# Side-chain swaps in a minibinder against a MarR family regulator

The site on this target poses a mixed chemical problem: a binder must cover exposed leucine, isoleucine and valine side chains while accommodating the charged and polar groups among them. The target is a MarR family winged helix-turn-helix transcriptional regulator from an unclassified Chitinophaga, and the binder is a helical minibinder of 76 residues. All structures and outcomes are computed rather than measured, with each effect inferred by comparing modelled interfaces.

Target sequence: MEKGIDLTPDMYFILRHLWGEQDGCRQQELADKTDKDKASLTKLIDNLEKRVLVRRSVDGEDRRSKRVWLTNDGKNLKQIVYPLALQVVETAEAGVNKEDILRVKETLDQLVSNLRRG

Starting binder: SPLARPPTEEELREFERNLEEAVKQGNRRVALIGGRFAAKLHPEYARVFKRVLDRYDLWPYLSPEEREELERNLRR

Here is the predicted structure of the unmutated complex.
């Protein structure tokens, strides 16, 4: 039974990767790309699947492995959420030059990833 | 404190348009998920989300807890 319509920071982080280059990748590859252990990623994928934002399929070459795909709803959510996420970043960037902003973004992504593993 | 700076009128109109497009295309869940995400960022987004909920009669699809959250966001 579907209950949630929330989008947590962890779920957003996974979706960002799928919206980028990771749509349809193996679940283990997604775990590696997002620096999450298997159990943590599985819970996040379960939550996204409950929200009908992703689905899983058995991998054609290794049936113990699953691939993670955006649904149409998962793809369409980008149009609403991504511009808003950019506004949050722009708010944090006010008064900072572009080169410093890029360094901060890279550092924050790594820190967020590290905190989520820990 | 809001997580985002006050949105511009153009940003509010774009947000409302994107929510309405999702609803009109049958993507009610996309509108609800996106609307709740935005409402946490700033009260102006919460006001737009409420307007869309009213206009398209979407309140029944929010749990009591989700409705209460929106009320808190509207009062920030």
């Amino acid at each position: 039974m579907e209950k949630g319509i929330d989008l947590t920071p962890d779920m957003y982080f996974i979706l960002r990767h799928l919206w980028g280059e990771q749509d349809g990748c193996r679940q283990q590859e997604l775990a590696d790309k997002t620096d999450k252990d298997k159990a943590s990623l599985t819970k996040l994928i379960d939550n996204l699947e409950k929200r009908v934002l992703v689905r899983r399929s058995v991998d054609g070459e290794d049936r113990r492995s699953k691939r993670v795909w955006l649904t149409n709803d998962g793809k369409n959510l980008k149009q609403i959420v991504y511009p808003l996420a950019l506004q949050v970043v722009e708010t944090a960037e006010a008064g900072v030059n572009k080169e410093d902003i890029l360094r901060v973004k890279e550092t924050l992504d790594q820190l967020v990833s590290n905190l989520r593993r820990g | 404190s809001p997580l985002a700076r006050p949105p511009t009128e153009e940003e509010l109109r774009e947000f409302e348009r994107n929510l309405e497009e999702a609803v009109k295309q049958g993507n009610r869940r996309v509108a609800l998920i996106g609307g709740r995400f935005a409402a946490k960022l700033h009260p102006e987004y919460a006001r737009v989300f409420k307007r869309v909920l009213d206009r398209y009669d979407l309140w029944p699809y929010l749990s009591p807890e989700e409705r209460e959250e929106l009320e808190r966001n509207l009062r920030r």

The binder's second helix lies across a loop containing target Ile5, Asp6 and Leu7 and a helical stretch from target Asp73 to Thr91. Each candidate is built on the running best, initially the starting binder, and compared with it. Swaps always refer to the binder.

## Val30Thr + Phe37Ile

Both positions lie in the second helix, where Val30 packs against target Asp73, Asn76 and Leu77, and Phe37 against target Leu7, Val81 and Leu84. Predicted affinity is much lower, and the pair is discarded. Thr30 adds hydrogen bonds to target Asp73, but Ile37 loses target Leu7 and only grazes the other two partners. The shorter reach at 37 may outweigh the polar gains, although the effects are not separated.

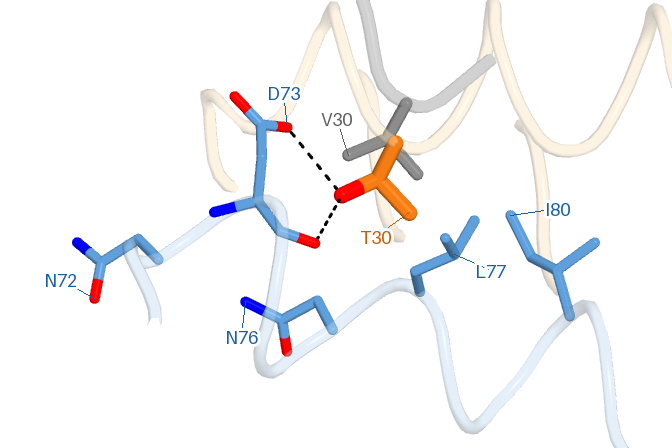
Val30Thr near target Asp73, Asn76, Leu77 and Ile80, with the old side chain gray, the new one orange and target residues blue. Here and below, any dashes link polar atoms that lie close in one sampled model; a bond that most other predictions lack is treated as absent in the text.

## Phe37Ser

This swap alone replaces the ring covering target Leu7, Val81 and Leu84. It is predicted to be damaging and is not kept. Ser37 makes no stable contact and the binder shifts, suggesting that the ring helps seat the helix on this nonpolar patch.

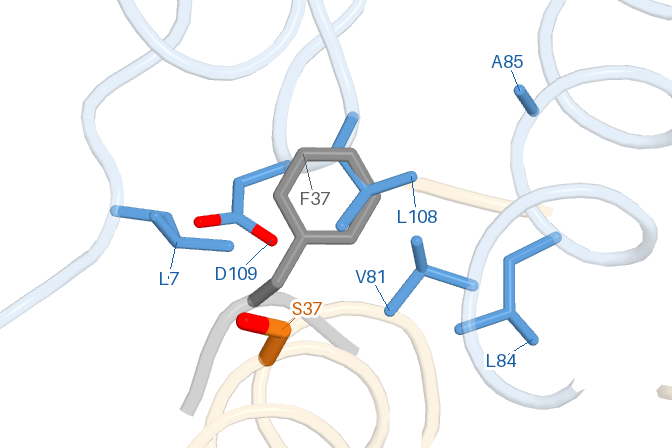
Phe37Ser with target Leu7, Val81 and Leu84.

## Asn18Leu + Phe37Asp

Asn18, in the first helix, hydrogen-bonds to the backbone of target Gln79, while Phe37 covers the nonpolar patch. Predicted affinity is far lower, so both swaps are dropped. No reliable binding arrangement emerges. Burying a carboxylate among hydrocarbon side chains is a plausible cause, but Leu18 may contribute.

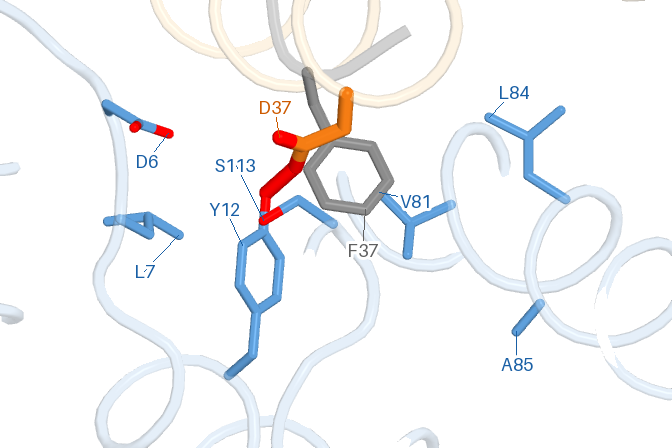
Phe37Asp among target Leu7, Val81 and Leu84.

## Asn27Trp + Gly34Trp

The loop residue Asn27 lightly contacts target Asp73 and Asn76. Gly34, in the second helix, just reaches target Leu77, Ile80, Val81 and Leu84. The pair is predicted to be damaging and is set aside. The binder docks differently, with Trp27 against target Lys3, Leu53 and Leu77, and Trp34 against target Leu84, Ala85, Val88 and Leu108. The original arrangement probably cannot accommodate the added bulk.

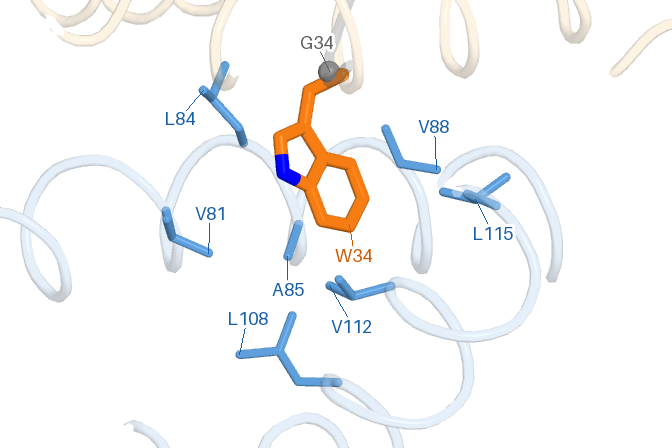
Gly34Trp near target Leu84, Ala85, Val88 and Leu108, with the old binder laid onto the new pose.

## Arg5Ser + Gly34Leu

Arg5, in the N-terminal loop, forms a salt bridge with target Glu90 and a backbone hydrogen bond to target Thr91. Gly34 faces the target's helix. This candidate has much lower predicted affinity and is rejected. Its placement is uncertain, and either the lost charge pair or crowding at 34 could be responsible.

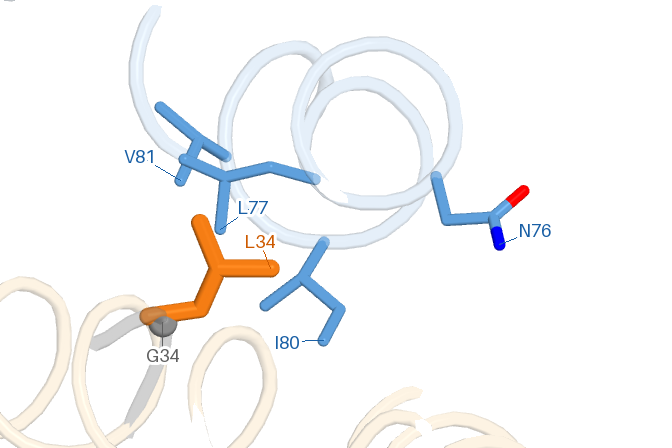
Gly34Leu near target Leu77, Ile80 and Val81, with the variant laid onto the earlier design's pose.

## Arg29Phe

Early in the second helix, Arg29 pairs with target Glu2, packs against target Arg51, and hydrogen-bonds to the backbone of target Gly4 and Arg51. Predicted affinity is lower, and arginine stays. Phe29 contacts only target Ile5, and binder Phe37 loses target Leu7. The new packing apparently does not repay the lost polar network.

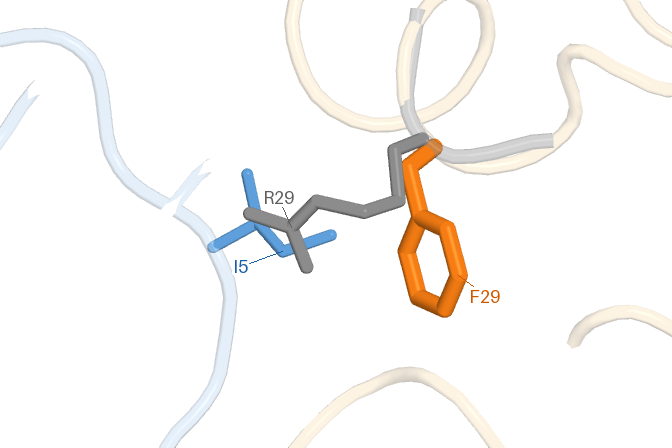
Arg29Phe beside target Ile5, with the old binder laid onto the new pose.

## Val30Leu

Val30 rests against target Asp73, Asn76 and Leu77. The swap is predicted to be tolerated, leaving the running best unchanged. Leu30 keeps the same partners, so this partly polar edge seems to have room for a larger aliphatic group without rewarding it.

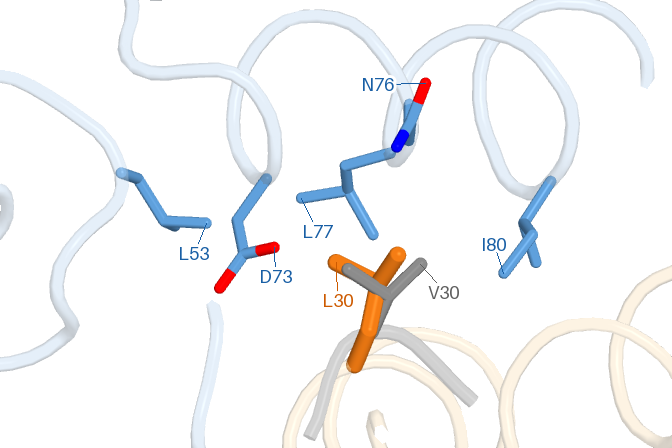
Val30Leu with target Asp73, Asn76 and Leu77.

## Pro7Gln

Pro7, in the N-terminal loop, brushes target Gln87. Predicted affinity is essentially unchanged, and the swap is not adopted. Gln7 makes equally little contact, consistent with a peripheral position.

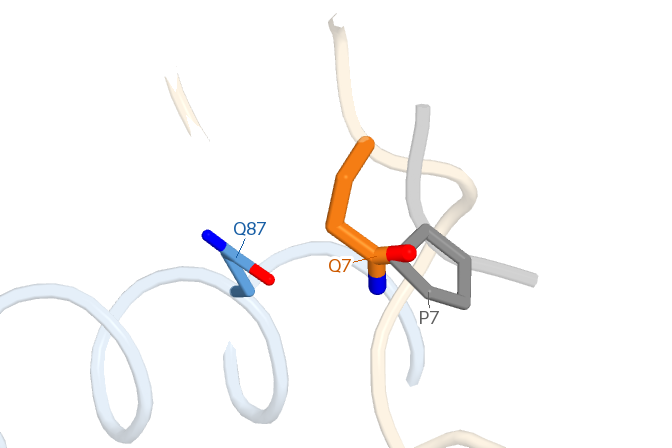
Pro7Gln beside target Gln87.

## Gly34Phe

Gly34, with no side chain, sits near target Leu77, Ile80, Val81 and Leu84. This single swap is predicted to be severely damaging, so glycine remains. The model finds no convincing placement for the binder. Together with the tryptophan and leucine candidates, this suggests that the helices approach too closely here for a large side chain, even a nonpolar one.

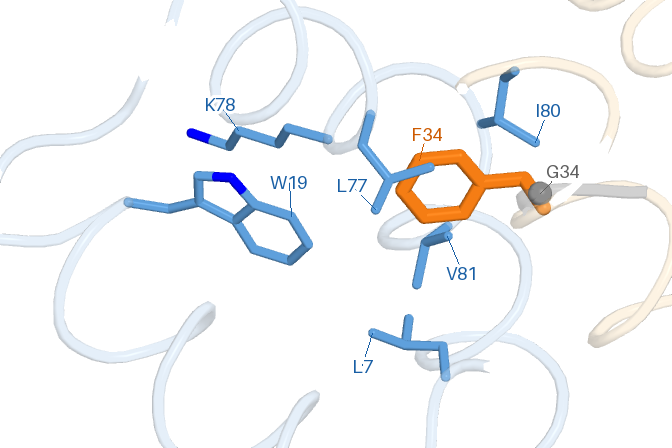
Gly34Phe near target Leu77, Ile80 and Val81, with the variant laid onto the earlier design's pose.

## Arg36Leu + Phe37His

In the second helix, Arg36 packs against target Ile5 and Asp6, next to the Phe37 patch. The combination has lower predicted affinity and is not retained. Leu36 keeps only target Ile5, and His37 only target Val81. A smaller, more polar ring probably covers the patch poorly, though the share due to Leu36 is unknown.

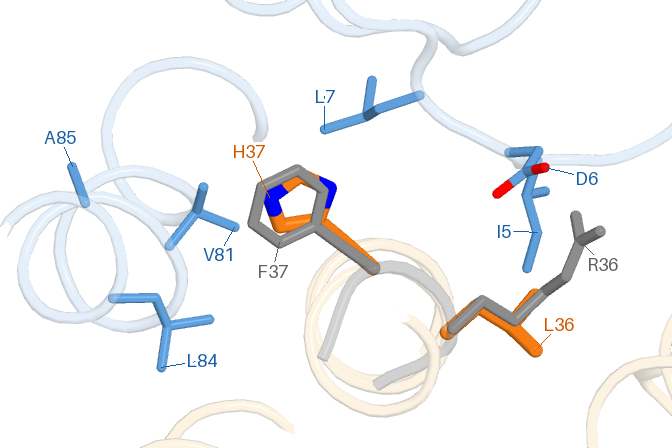
Arg36Leu + Phe37His with target Ile5, Asp6, Leu7, Val81 and Leu84.

## Ala31Ser

Ala31, in the second helix, makes marginal contact with target Ile80. Serine is predicted to be damaging and is not kept. It touches the same residue just as lightly, and binder Arg29 loses its salt bridge to target Glu2. The tolerated candidates lose that bridge too, so the contacts do not explain the result.

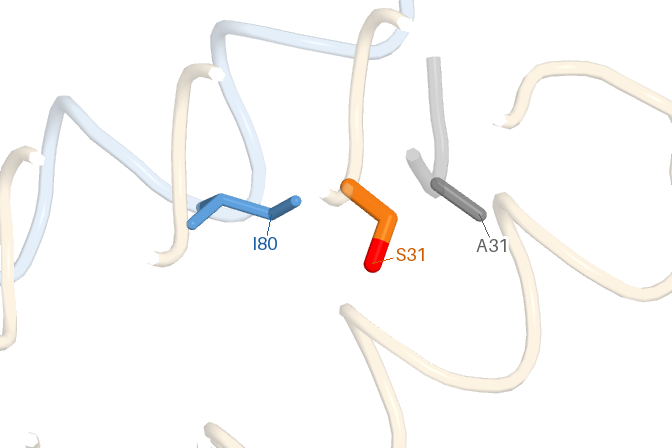
Ala31Ser beside target Ile80.

## Ala4Leu + Asn18Ala

Ala4, in the N-terminal loop, scarcely reaches target Val88 and Thr91, while Asn18 hydrogen-bonds to the backbone of target Gln79. The pair is predicted to be advantageous and becomes the running best. Leu4 packs against target Gln87 and Val88, whereas Ala18 gives up the hydrogen bond and only skims target Gln79 and Ile80. Added nonpolar coverage by Leu4 is a plausible reason, but neither swap is tested alone.

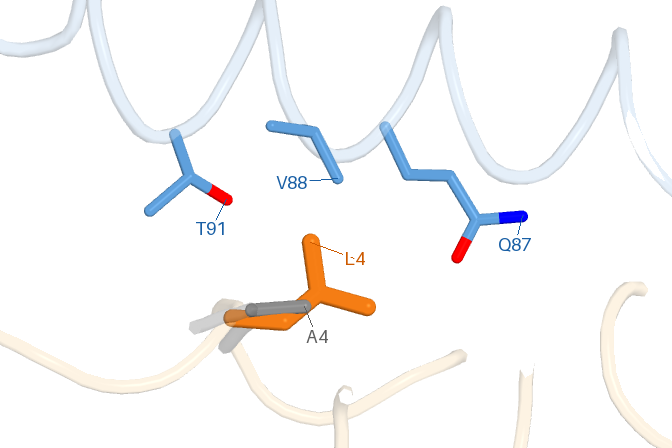
Ala4Leu with target Gln87, Val88 and Thr91.

## Leu3Arg + Asn73Leu

Leu3, in the N-terminal loop, grazes target Thr91, and binder Asn73, in the fourth helix, has no stable contact. These swaps are predicted to be tolerated but are not carried forward. Arg3 and Leu73 remain just as detached, which probably explains the neutral result.

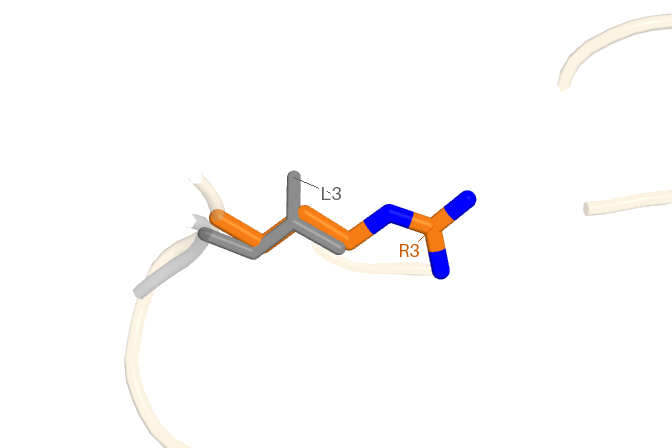
Close-up of Leu3Arg, with no target residue near enough to be drawn.

## Leu3Arg + Leu41Ile

Leu3 lies at the margin by target Thr91, while Leu41, in the second helix, packs against target Leu84 and Val88. Predicted affinity is lower, and the running best stands. Arg3 remains peripheral, but Ile41 loses target Val88. Because Arg3 was tolerated in the previous pair, isoleucine's branching near the backbone is the likelier cause.

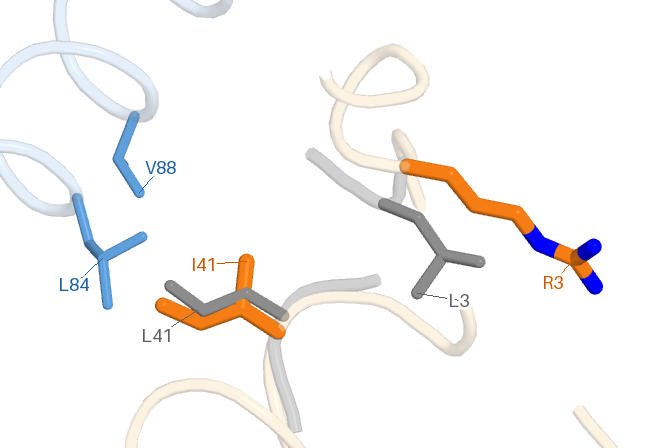
Leu3Arg + Leu41Ile, with target Leu84 and Val88.

## Arg36Asn

In the running best, Arg36 packs against target Ile5 and forms a salt bridge with target Asp6. Predicted affinity is much higher, and this candidate becomes the running best. Asn36 retains the Ile5 contact without the bridge, and binder Leu62 now also reaches target Ile5. Binder Lys40 pairs with target Asp6 in this design. A shorter side chain may let the target loop settle more closely, though these modest contact changes do not fully explain so large a gain.

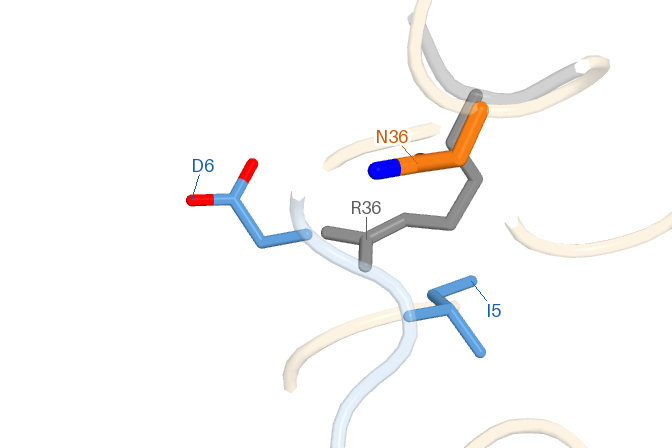
Arg36Asn with target Ile5 and Asp6.

## Glu66Pro

Glu66, in the fourth helix, packs against target Ile5 and hydrogen-bonds to its backbone. The swap is predicted to be damaging and is discarded. Pro66 preserves the packing but not the hydrogen bond, and binder Lys40 comes close to the like charge of target Arg116. The missing bond may account for the loss, possibly along with proline's strain on the helix.

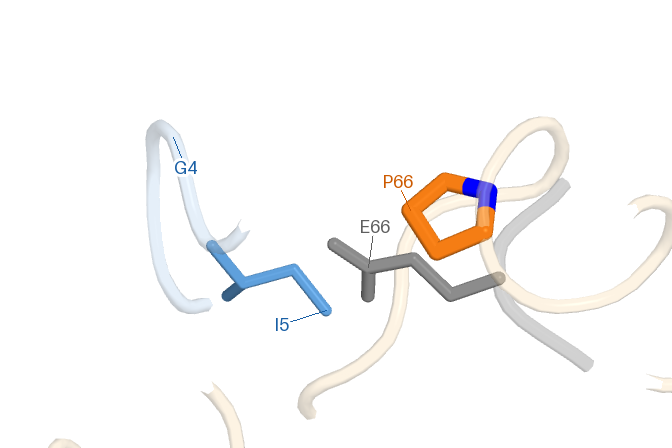
Glu66Pro with target Gly4 and Ile5.

## Ile33His

Ile33, in the second helix, sits among target Ile5, Leu53 and Leu77. Predicted affinity is far lower, so isoleucine stays. His33 keeps those partners, adds target Leu7 and Arg51, and hydrogen-bonds to the backbone of target Ile5, while binder Phe37 loses target Leu7. Despite the extra contacts, a polar ring is probably costly to bury in this aliphatic pocket.

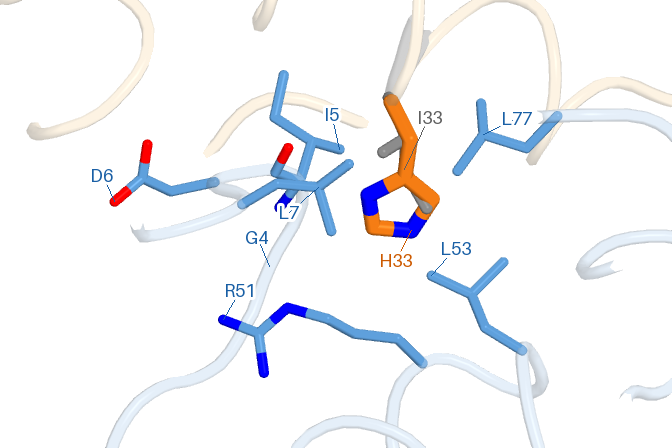
Ile33His among target Ile5, Leu7, Arg51, Leu53 and Leu77.

## Glu66Val

Glu66 supplies both packing and a hydrogen bond at target Ile5. Valine gives lower predicted affinity and is not adopted. Val66 keeps only the packing, and binder Leu62 loses its contact with target Ile5. Proline and valine both forfeit the hydrogen bond, which points to a role for the glutamate's polar end.

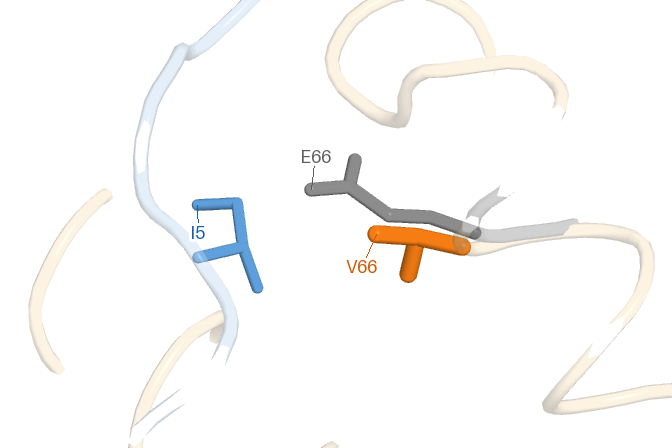
Glu66Val beside target Ile5, with the old binder laid onto the new pose.

## The final design

The best design overall carries Ala4Leu + Asn18Ala + Arg36Asn. Its predicted affinity is much higher than that of the start, and its interface is modelled with confidence.

Final binder: SPLLRPPTEEELREFERALEEAVKQGNRRVALIGGNFAAKLHPEYARVFKRVLDRYDLWPYLSPEEREELERNLRR

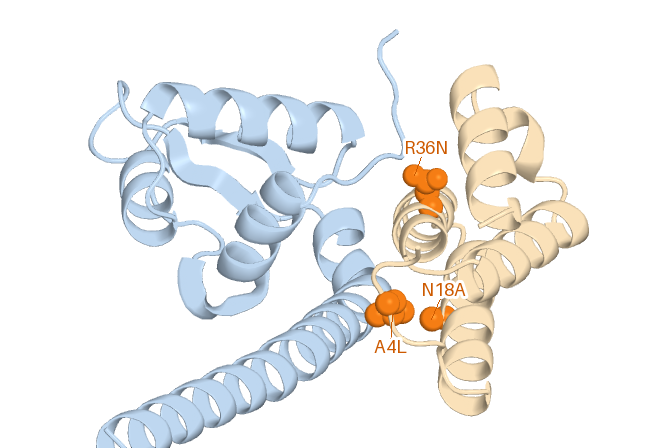
The final complex, with the target pale blue, the binder pale orange and the side chains that differ from the start as orange spheres.

## What this target wants from a binder

The predictions favor a nonpolar face on the binder's second helix: Ile33 among target Ile5, Leu53 and Leu77, Phe37 across target Leu7, Val81 and Leu84, and Leu41 reaching target Val88. Glycine at 34 appears to permit close approach, alanine is preferred to serine at 31, and valine or leucine suits 30. Leu4 extends the packing to target Gln87 and Val88, although its predicted benefit is seen only together with Ala18.

Around that core, the predictions favor asparagine over arginine at 36, arginine over phenylalanine at 29, and a glutamate at 66 that hydrogen-bonds to the backbone of target Ile5. Arg5 retains its salt bridge with target Glu90, though its contribution is not isolated. The changes to avoid are bulk at 34, a polar ring at 33, smaller or polar residues at 37, probably isoleucine at 41, and loss of the hydrogen bond at 66. Extra contacts alone do not ensure higher predicted affinity when their chemistry is mismatched to the surface.